# Nanobody mutations against a DUF721 domain-containing protein

The target was a DUF721 domain-containing protein from unclassified Candidatus Gracilibacteria.

Target sequence: MKIGAGKLFQGREDVVIKSILWNTVIEVFNTEKNIDVTPYLISVRLNAKVIFVKTTNPLINTELLLLDQKIKKLFSEKLKKVGIVFYDFEVKYI

Starting nanobody, numbered sequentially rather than by an antibody scheme: QVQLVETGGGLVQPGGSLRLSCTASGFPLSVFAVTWYRQAPGKQRELVAVIYTTGGRTNYTDSVRGRFTISRDNTKNMVYLQMNSLKPEDTAVYYCNVGNPNSWGQGTQVTVSS

Folding the sequences together gives this model.
């Protein structure tokens, strides 16, 4: 009997989606600002199609908003490379 | 699950070299910026080097620049830290990470001592 790929991927996909977004935020911010943003990131939470990135500082949130399009672009490219289908999402910096 | 395993540490004399390896099972590292950190006893974990996914870009903390080289081999799903001209102050447990600060491996111990 073959285990359904969708069920395995669904559980793994949420964790992978969050990990890739976390990594993408760091990559884009660090390369654009030449500063390690990692200490300012608290959590990434996925609720349906909205990804919440919690940070320590409202100024970091403002900077991430300015980078939102670059973040979404690289994130989508990484998801495509690993075969994850995840469309019509939003990212909120809080 | 993205799980990272560090290897390659050891005891080495000052001026010596070591190559650390970081690998993932179950996922291609090619989609992740990978960062090496180190932590000496009684100190906070500090960034050592990072290799990004775009453009092959890298960055280093000042104390290792010119002595350490981070690289990746996507065909082997590996990231490396080549450490040359090692100094006693490089003694630490070295960790690789893809950005989750609450998910650390066991690390690999590097000891630089006469």
């Amino acid at each position: 009997m073959k285990i359904g790929a969708g069920k395995l991927f669904q559980g793994r996909e949420d964790v992978v989606i969050k990990s890739i977004l976390w990594n993408t935020v760091i990559e884009v911010f660090n390369t654009e600002k030449n500063i390690d943003v990692t200490p300012y990131l608290i959590s990434v939470r996925l609720n349906a199609k909205v990804i919440f990135v919690k940070t320590t500082n409202p100024l970091i949130n403002t900077e991430l908003l300015l980078l939102d399009q670059k973040i979404k672009k690289l994130f989508s490219e990484k998801l495509k490379k690993v075969g994850i289908v995840f469309y019509d999402f939003e990212v909120k910096y809080i | 699950q993205v799980q990272l395993v560090e290897t390659g540490g050891g005891l080495v004399q000052p001026g010596g070299s070591l190559r650390l390896s970081c690998t993932a099972s179950g996922f291609p590292l090619s989609v992740f910026a990978v960062t090496w950190y180190r932590q000496a006893p009684g100190k906070q974990r500090e960034l050592v080097a990072v290799i990004y996914t775009t453009g092959g870009r890298t960055n280093y903390t000042d104390s290792v620049r010119g002595r350490f080289t981070i690289s990746r081999d996507n065909t082997k799903n590996m990231v490396y830290l080549q450490m040359n001209s090692l100094k006693p102050e490089d003694t630490a447990v070295y960790y690789c990470n893809v950005g989750n600060p609450n998910s650390w491996g066991q690390g690999t111990q590097v000891t630089v001592s006469s």

All structures and binding effects here came from computation, with nothing measured.

## Mutant 1: threonine 54 to valine, glycine 99 to proline

In the starting nanobody, the first baseline, Thr54 (CDR2) hydrogen-bonded to target Glu27, and Gly99 (CDR3) made a backbone hydrogen bond to target Trp22. The mutant ranked worse. Val54 kept only the backbone bond and reached target Leu74. Pro99 packed against target Trp22 and Asn23, but binder Val98 lost its bond to Asn23, perhaps because proline constrained the loop.

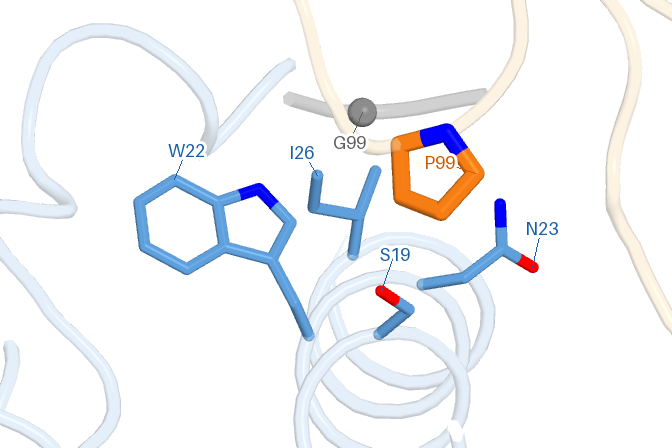
Glycine 99 to proline near target Trp22 and Asn23, with the old side chain gray, the new one orange and target residues blue. Each close-up shows one of several predicted models, with close polar atoms joined by dashes; the text counts only contacts that most of the models share.

## Mutant 2: valine 31 to glutamine, valine 98 to glutamate

Val31 (CDR1) lay against target Lys78, Lys81 and Val82, while Val98 (CDR3) made a backbone bond to target Asn23. A far weaker binder was expected. The model could not place it reliably, so no contacts explained the loss.

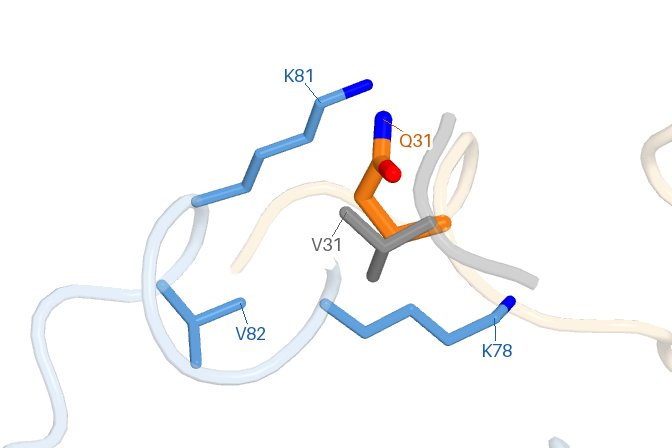
Valine 31 to glutamine beside target Lys78, Lys81 and Val82.

## Mutant 3: valine 31 to leucine, threonine 53 to serine

Val31 shared target Lys78 with Thr53 (CDR2), which also packed against and hydrogen-bonded to target Glu27. This pair ranked far worse, with no dependable binding geometry. Both mutations removed a compact, beta-branched side chain, and either may have spoiled the fit.

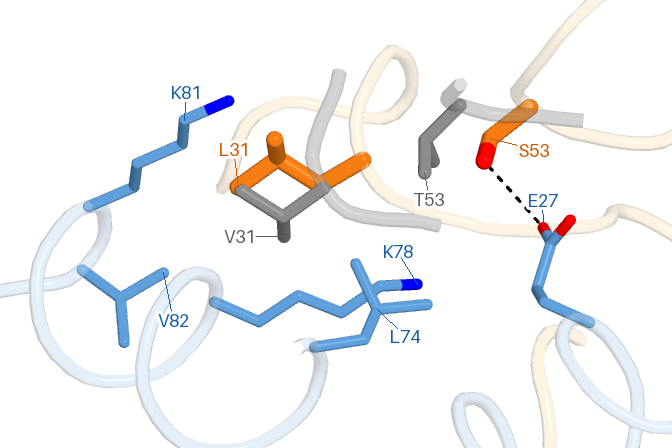
Valine 31 to leucine and threonine 53 to serine near target Glu27 and Lys78.

## Mutant 4: alanine 33 to lysine, tyrosine 52 to lysine

Ala33 (CDR1) touched target Glu27 and made a backbone bond to Asn23. Tyr52 (CDR2) covered target Glu27, Asn30 and Thr31. The mutant was expected to bind far more weakly, and its placement was uncertain. Positive charge near a glutamate was apparently not enough to make up for the changed shapes.

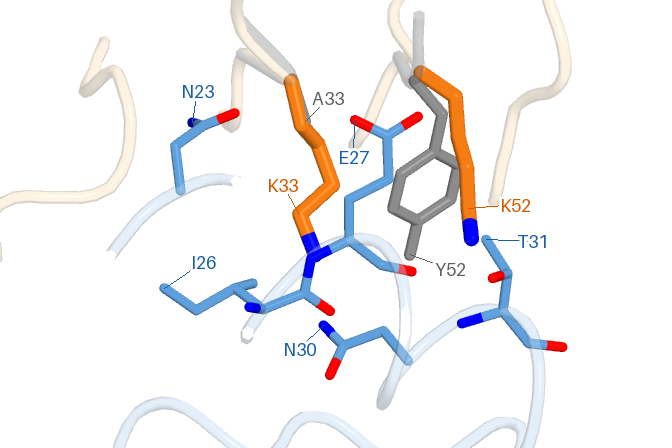
Alanine 33 to lysine and tyrosine 52 to lysine, overlaid on the earlier pose near target Asn23, Glu27 and Asn30.

## Mutant 5: phenylalanine 32 to tryptophan, tyrosine 52 to phenylalanine

Phe32 (CDR1) rested on target Ser19, Ile20 and Asn23, and Tyr52 on target Glu27, Asn30 and Thr31. The ranking was far worse. Trp32 lost Ser19, Phe52 lost Thr31, and binder Thr53 left target Lys78. The larger ring or the missing hydroxyl could have been responsible.

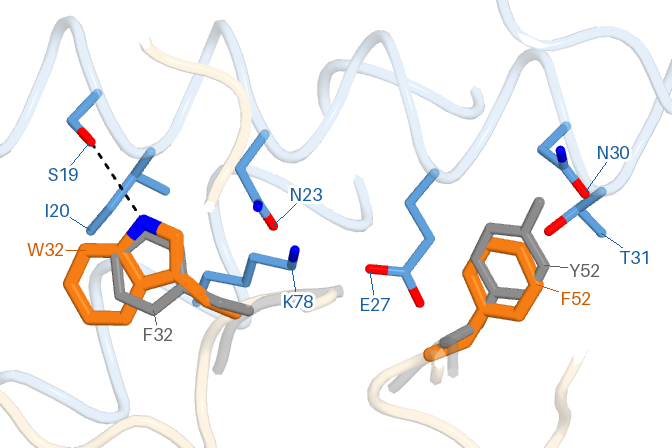
Phenylalanine 32 to tryptophan and tyrosine 52 to phenylalanine near target Ile20, Asn23 and Glu27.

## Mutant 6: glycine 26 to phenylalanine, phenylalanine 27 to tryptophan

In CDR1, Gly26 only grazed target Arg12, and Phe27 packed against target Val16. This mutant ranked better and became the baseline. Phe26 brushed target Phe9, Trp27 covered target Val15 and Val16, and binder Arg57 gained a hydrogen bond to target Thr31. Extra aromatic surface probably suited the nonpolar patch, though neither mutation was tested alone.

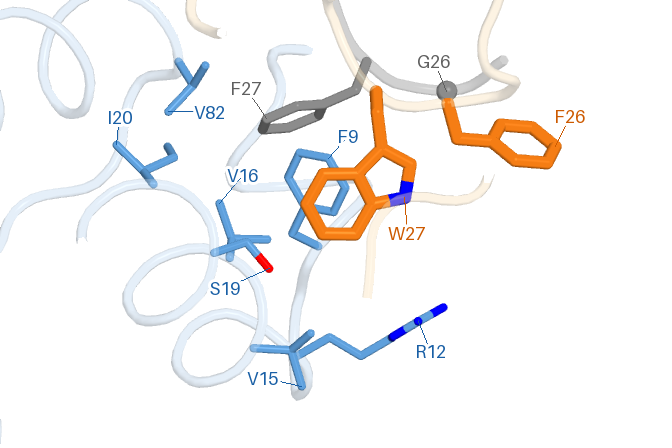
Glycine 26 to phenylalanine and phenylalanine 27 to tryptophan near target Phe9, Val15 and Val16.

## Mutant 7: glycine 99 to proline

Gly99 held target Trp22 through a backbone bond. With proline as the only change, the mutant ranked far worse. That bond survived and some contacts formed elsewhere, but binder Val98 again lost target Asn23, and binder Ala33 left target Glu27. Proline's rigid backbone probably disturbed the neighboring residues.

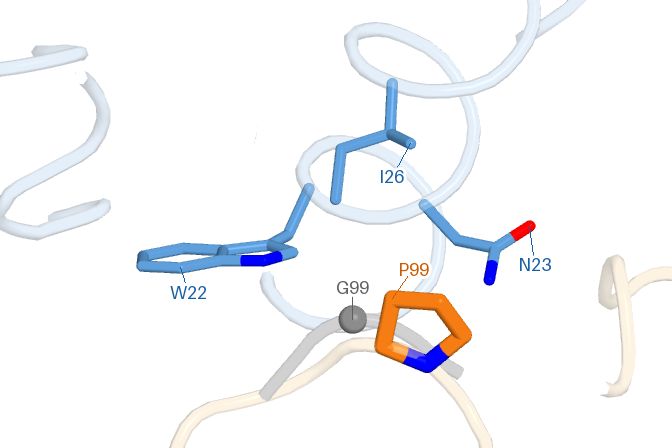
Glycine 99 to proline beside target Trp22, Asn23 and Ile26.

## Mutant 8: glycine 99 to histidine

Gly99 had no side chain to add to its bond with target Trp22. Histidine left the ranking about the same, and the baseline stood. His99 kept the bond, packed against target Ile26 and hydrogen-bonded to target Thr38. There seemed to be room for a side chain, although the added contacts brought no clear gain.

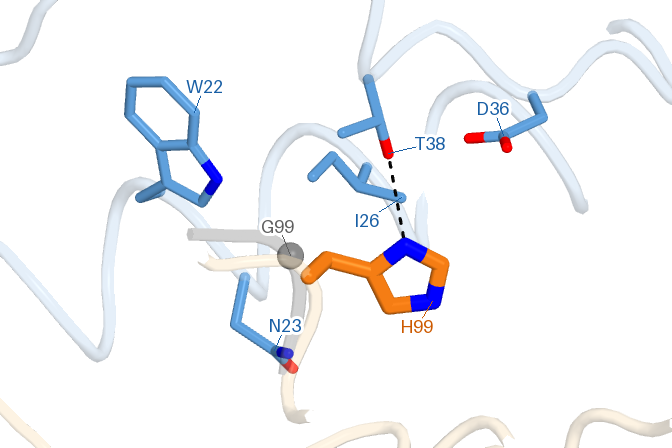
Glycine 99 to histidine near target Trp22, Ile26 and Thr38.

## Mutant 9: tyrosine 52 to arginine

The baseline's Tyr52 lay on target Glu27 and Asn30. The arginine mutant was expected to be a weaker binder. Arg52 touched Glu27 and hydrogen-bonded to target Asn30 and Thr31, while binder Arg57 lost its hold on Thr31. The new bonds may have merely displaced a neighbor's, at the cost of the ring's packing.

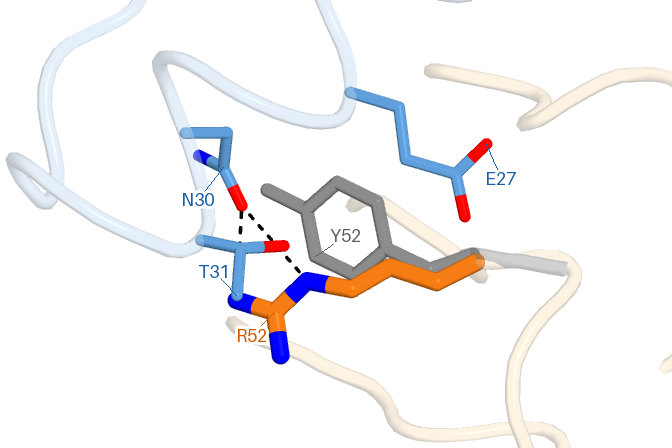
Tyrosine 52 to arginine beside target Glu27, Asn30 and Thr31.

## Mutant 10: tryptophan 27 to arginine, tyrosine 52 to methionine

Trp27 covered target Val15 and Val16, and Tyr52 met target Glu27 and Asn30. Together the mutations ranked worse. Met52 kept the same partners, but Arg27 hardly reached Val16. A charged side chain was probably a poor match for the valines, though losing the tyrosine may also have mattered.

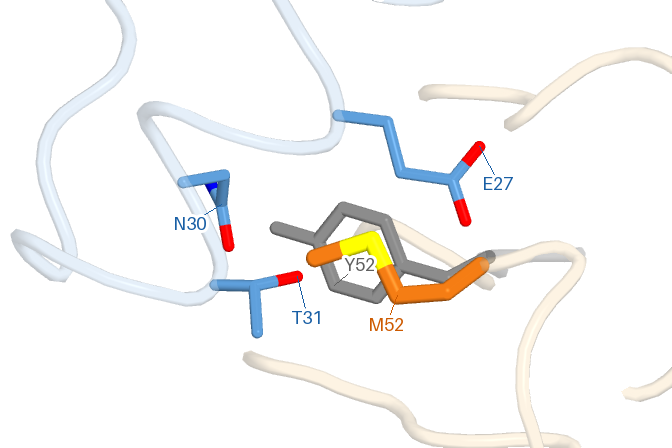
Tyrosine 52 to methionine beside target Glu27, Asn30 and Thr31.

## Mutant 11: asparagine 100 to tyrosine

Asn100 (CDR3) made only glancing contact with target Trp22. The mutant was expected to be a stronger binder and became the baseline. Tyr100 packed against target Lys18, Ser19, Trp22 and Val44 and made a backbone bond to Ser19. Binder Tyr52 and Arg57 also gained bonds to target Asn30. The broad ring probably filled a site that asparagine had left mostly empty.

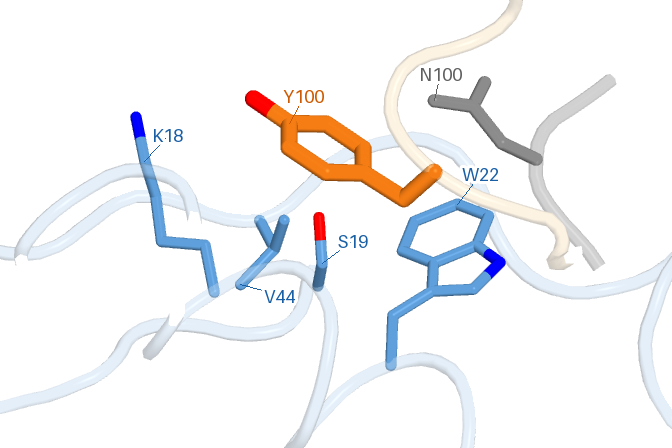
Asparagine 100 to tyrosine among target Lys18, Ser19, Trp22 and Val44.

## Mutant 12: tryptophan 27 to phenylalanine, threonine 54 to valine

Trp27 now touched target Val15, Val16 and Ser19, while Thr54 hydrogen-bonded to target Glu27. The pair ranked better and was carried forward as the baseline. Phe27 kept Val16 and Ser19, and binder Phe26 settled against target Arg12. Val54 retained the backbone bond to Glu27 and packed against target Leu74. Either this nonpolar contact or a better fit in CDR1 could have supplied the gain.

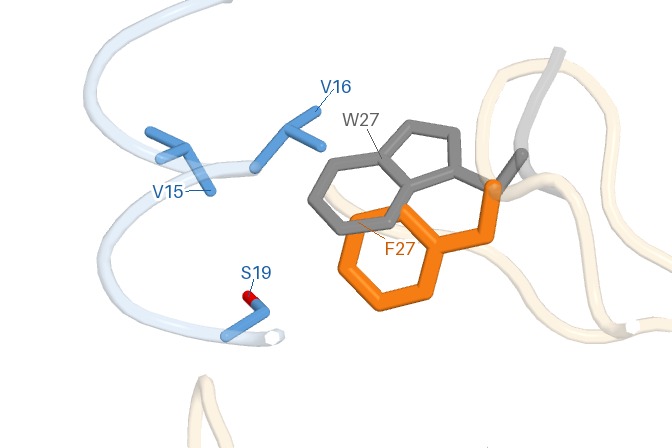
Tryptophan 27 to phenylalanine near target Val15, Val16 and Ser19.

## Mutant 13: phenylalanine 32 to threonine, tyrosine 100 to glutamine

Phe32 packed against target Ser19, Ile20 and Asn23, and Tyr100 against target Lys18, Ser19, Trp22 and Val44. The mutant ranked far worse. Thr32 reached only Asn23, and Gln100 offered just a hydrogen bond to Ser19. These polar side chains apparently could not replace the packing of the rings.

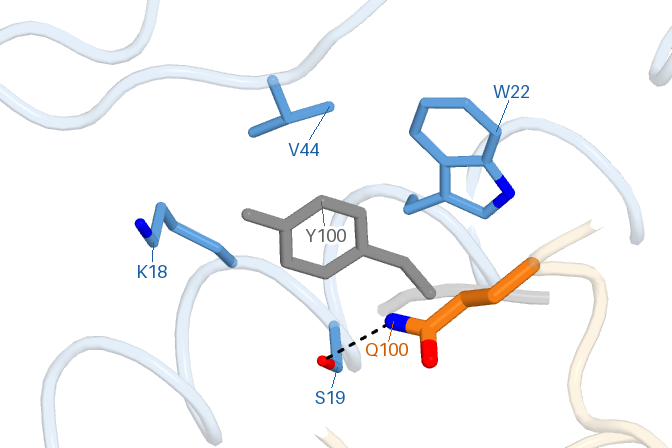
Tyrosine 100 to glutamine near target Lys18, Ser19, Trp22 and Val44.

## Mutant 14: tyrosine 100 to leucine, proline 101 to tryptophan

Tyr100 filled the site beside target Trp22, and Pro101 (CDR3) touched target Val15. Far weaker binding was expected. Leu100 kept only target Ser19, and Trp101 lay against Trp22. The nanobody shifted, with its Phe27 leaving target Val16 and Ser19. A ring one position along did not seem to substitute for the tyrosine.

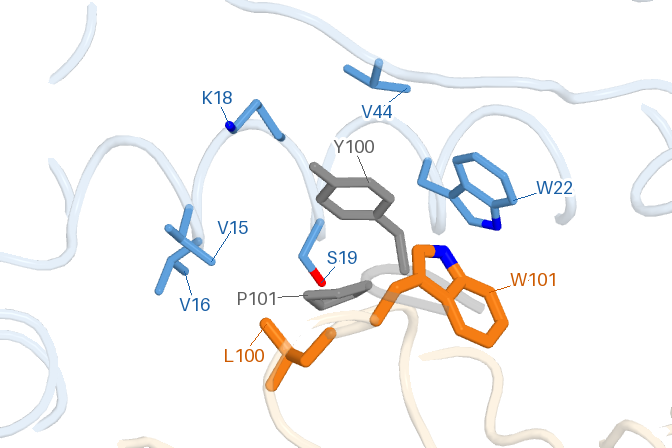
Tyrosine 100 to leucine and proline 101 to tryptophan near target Val15, Ser19 and Trp22.

## Mutant 15: alanine 33 to tyrosine, tyrosine 100 to serine

Ala33 made a backbone bond to target Asn23, while Tyr100 spanned target Lys18, Ser19, Trp22 and Val44. This combination ranked far worse. Tyr33 added contacts with target Ile26, Glu27 and Asn30, but Ser100 scarcely touched the target, and binder Val54 lost its bond to Glu27. The emptied site probably cost more than the new ring offered, and that ring may have crowded CDR2.

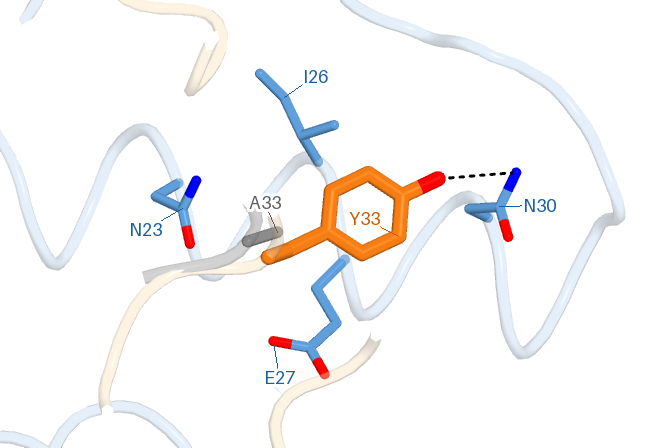
Alanine 33 to tyrosine beside target Asn23, Ile26, Glu27 and Asn30.

## Mutant 16: valine 54 to threonine, tyrosine 100 to aspartate

Val54 touched target Leu74 and bonded to Glu27 through the backbone, and Tyr100 lay between target Lys18 and Trp22. The result was expected to be a far weaker binder. Thr54 lost Leu74, and Asp100 only skimmed Trp22, making no salt bridge with Lys18. Lost packing at both positions was the likely cause.

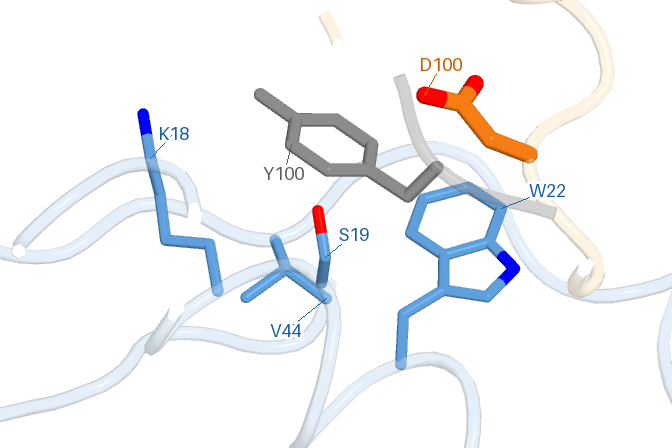
Tyrosine 100 to aspartate near target Lys18, Ser19, Trp22 and Val44.

## Mutant 17: phenylalanine 26 to isoleucine, tyrosine 100 to valine

Phe26 rested on target Arg12 and Val16, and Tyr100 on target Lys18, Ser19, Trp22 and Val44. The mutant ranked worse. Ile26 made only faint contacts, Val100 kept just Ser19 and Trp22, and binder Tyr52 and Arg57 lost their hydrogen bonds to the target. The smaller nonpolar side chains seemed to lack the reach of the rings.

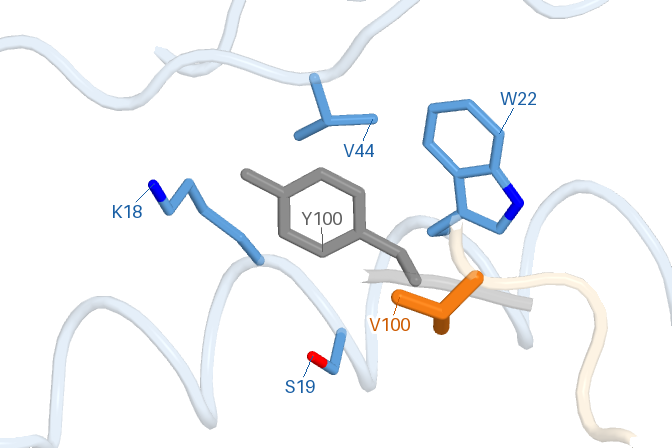
Tyrosine 100 to valine near target Lys18, Ser19, Trp22 and Val44.

## Mutant 18: valine 31 to methionine

Val31 sat among target Ile20, Lys78, Lys81 and Val82, with a backbone bond to Lys78. This single mutation ranked far worse. Met31 kept the bond but packed only against Lys81, and the nanobody moved. The longer side chain probably did not fit the space that valine occupied.

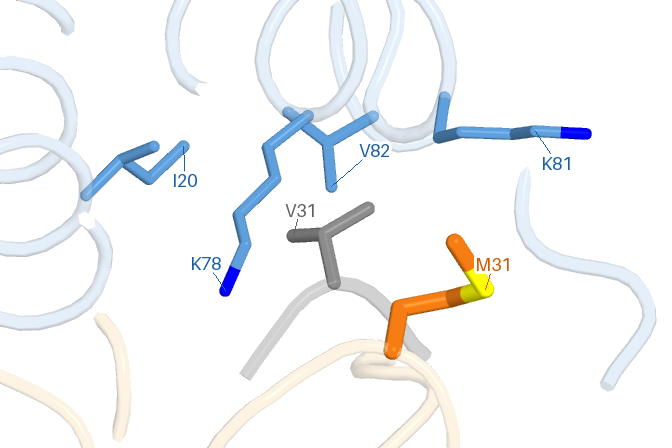
Valine 31 to methionine near target Ile20, Lys78, Lys81 and Val82.

## Mutant 19: phenylalanine 26 to glycine, valine 31 to isoleucine

Phe26 covered target Arg12 and Val16, and Val31 nestled among target Ile20, Lys78, Lys81 and Val82. The mutant was expected to bind far more weakly. The nanobody adopted a different pose, in which Gly26 had no consistent contact and Ile31 lost Ile20 and Val82. Even an extra methylene may have been too much, though the missing ring could also have explained the drop.

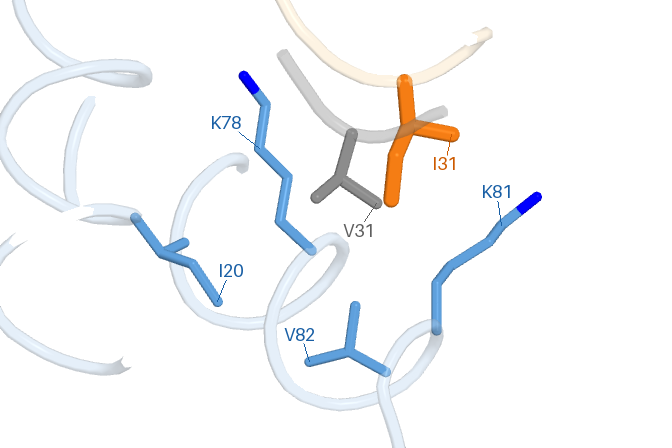
Valine 31 to isoleucine near target Ile20, Lys78, Lys81 and Val82.

## The final design and what the target favors

Mutant 12 was the best overall and ranked far better than the start, with a confidently predicted interface. Its net mutations were glycine 26 to phenylalanine, threonine 54 to valine and asparagine 100 to tyrosine.

Final sequence: QVQLVETGGGLVQPGGSLRLSCTASFFPLSVFAVTWYRQAPGKQRELVAVIYTVGGRTNYTDSVRGRFTISRDNTKNMVYLQMNSLKPEDTAVYYCNVGYPNSWGQGTQVTVSS

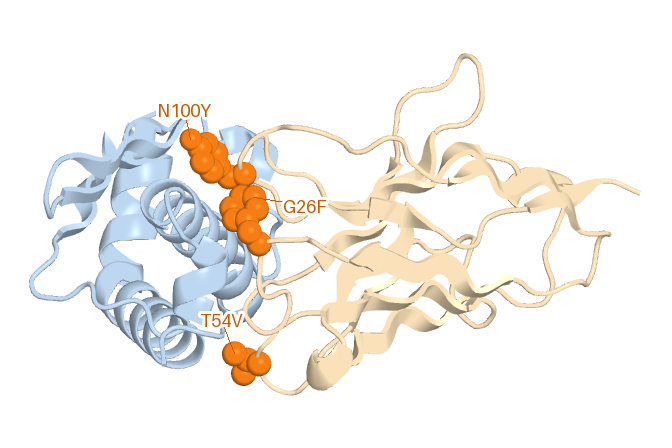
The final complex, with the target pale blue, the binder pale orange and side chains that differ from the start as orange spheres.

The predictions favored aromatic side chains along the target helix running from Val15 to Thr31. The clearest case was binder Tyr100 against target Lys18, Ser19, Trp22 and Val44. It helped on its own, and every mutant that replaced it ranked worse, although each carried a second mutation. Binder Phe26 and Phe27 covered the area around target Val16, and binder Phe32 covered target Ile20.

Compact side chains were preferred toward the target's other helix: binder Val31 beside Lys78 and Val82, Thr53 beside Lys78 and, less certainly, Val54 against Leu74. Hydrogen bonds completed the interface, linking binder Ala33 and Val98 to target Asn23, binder Thr53 and Val54 to target Glu27, and binder Tyr52 and Arg57 to target Asn30.

The predictions argued against anything larger than valine at binder position 31, proline at 99, and giving up the rings at 32, 52 or 100. They also gave no support for trading close packing for a charge that merely looked complementary.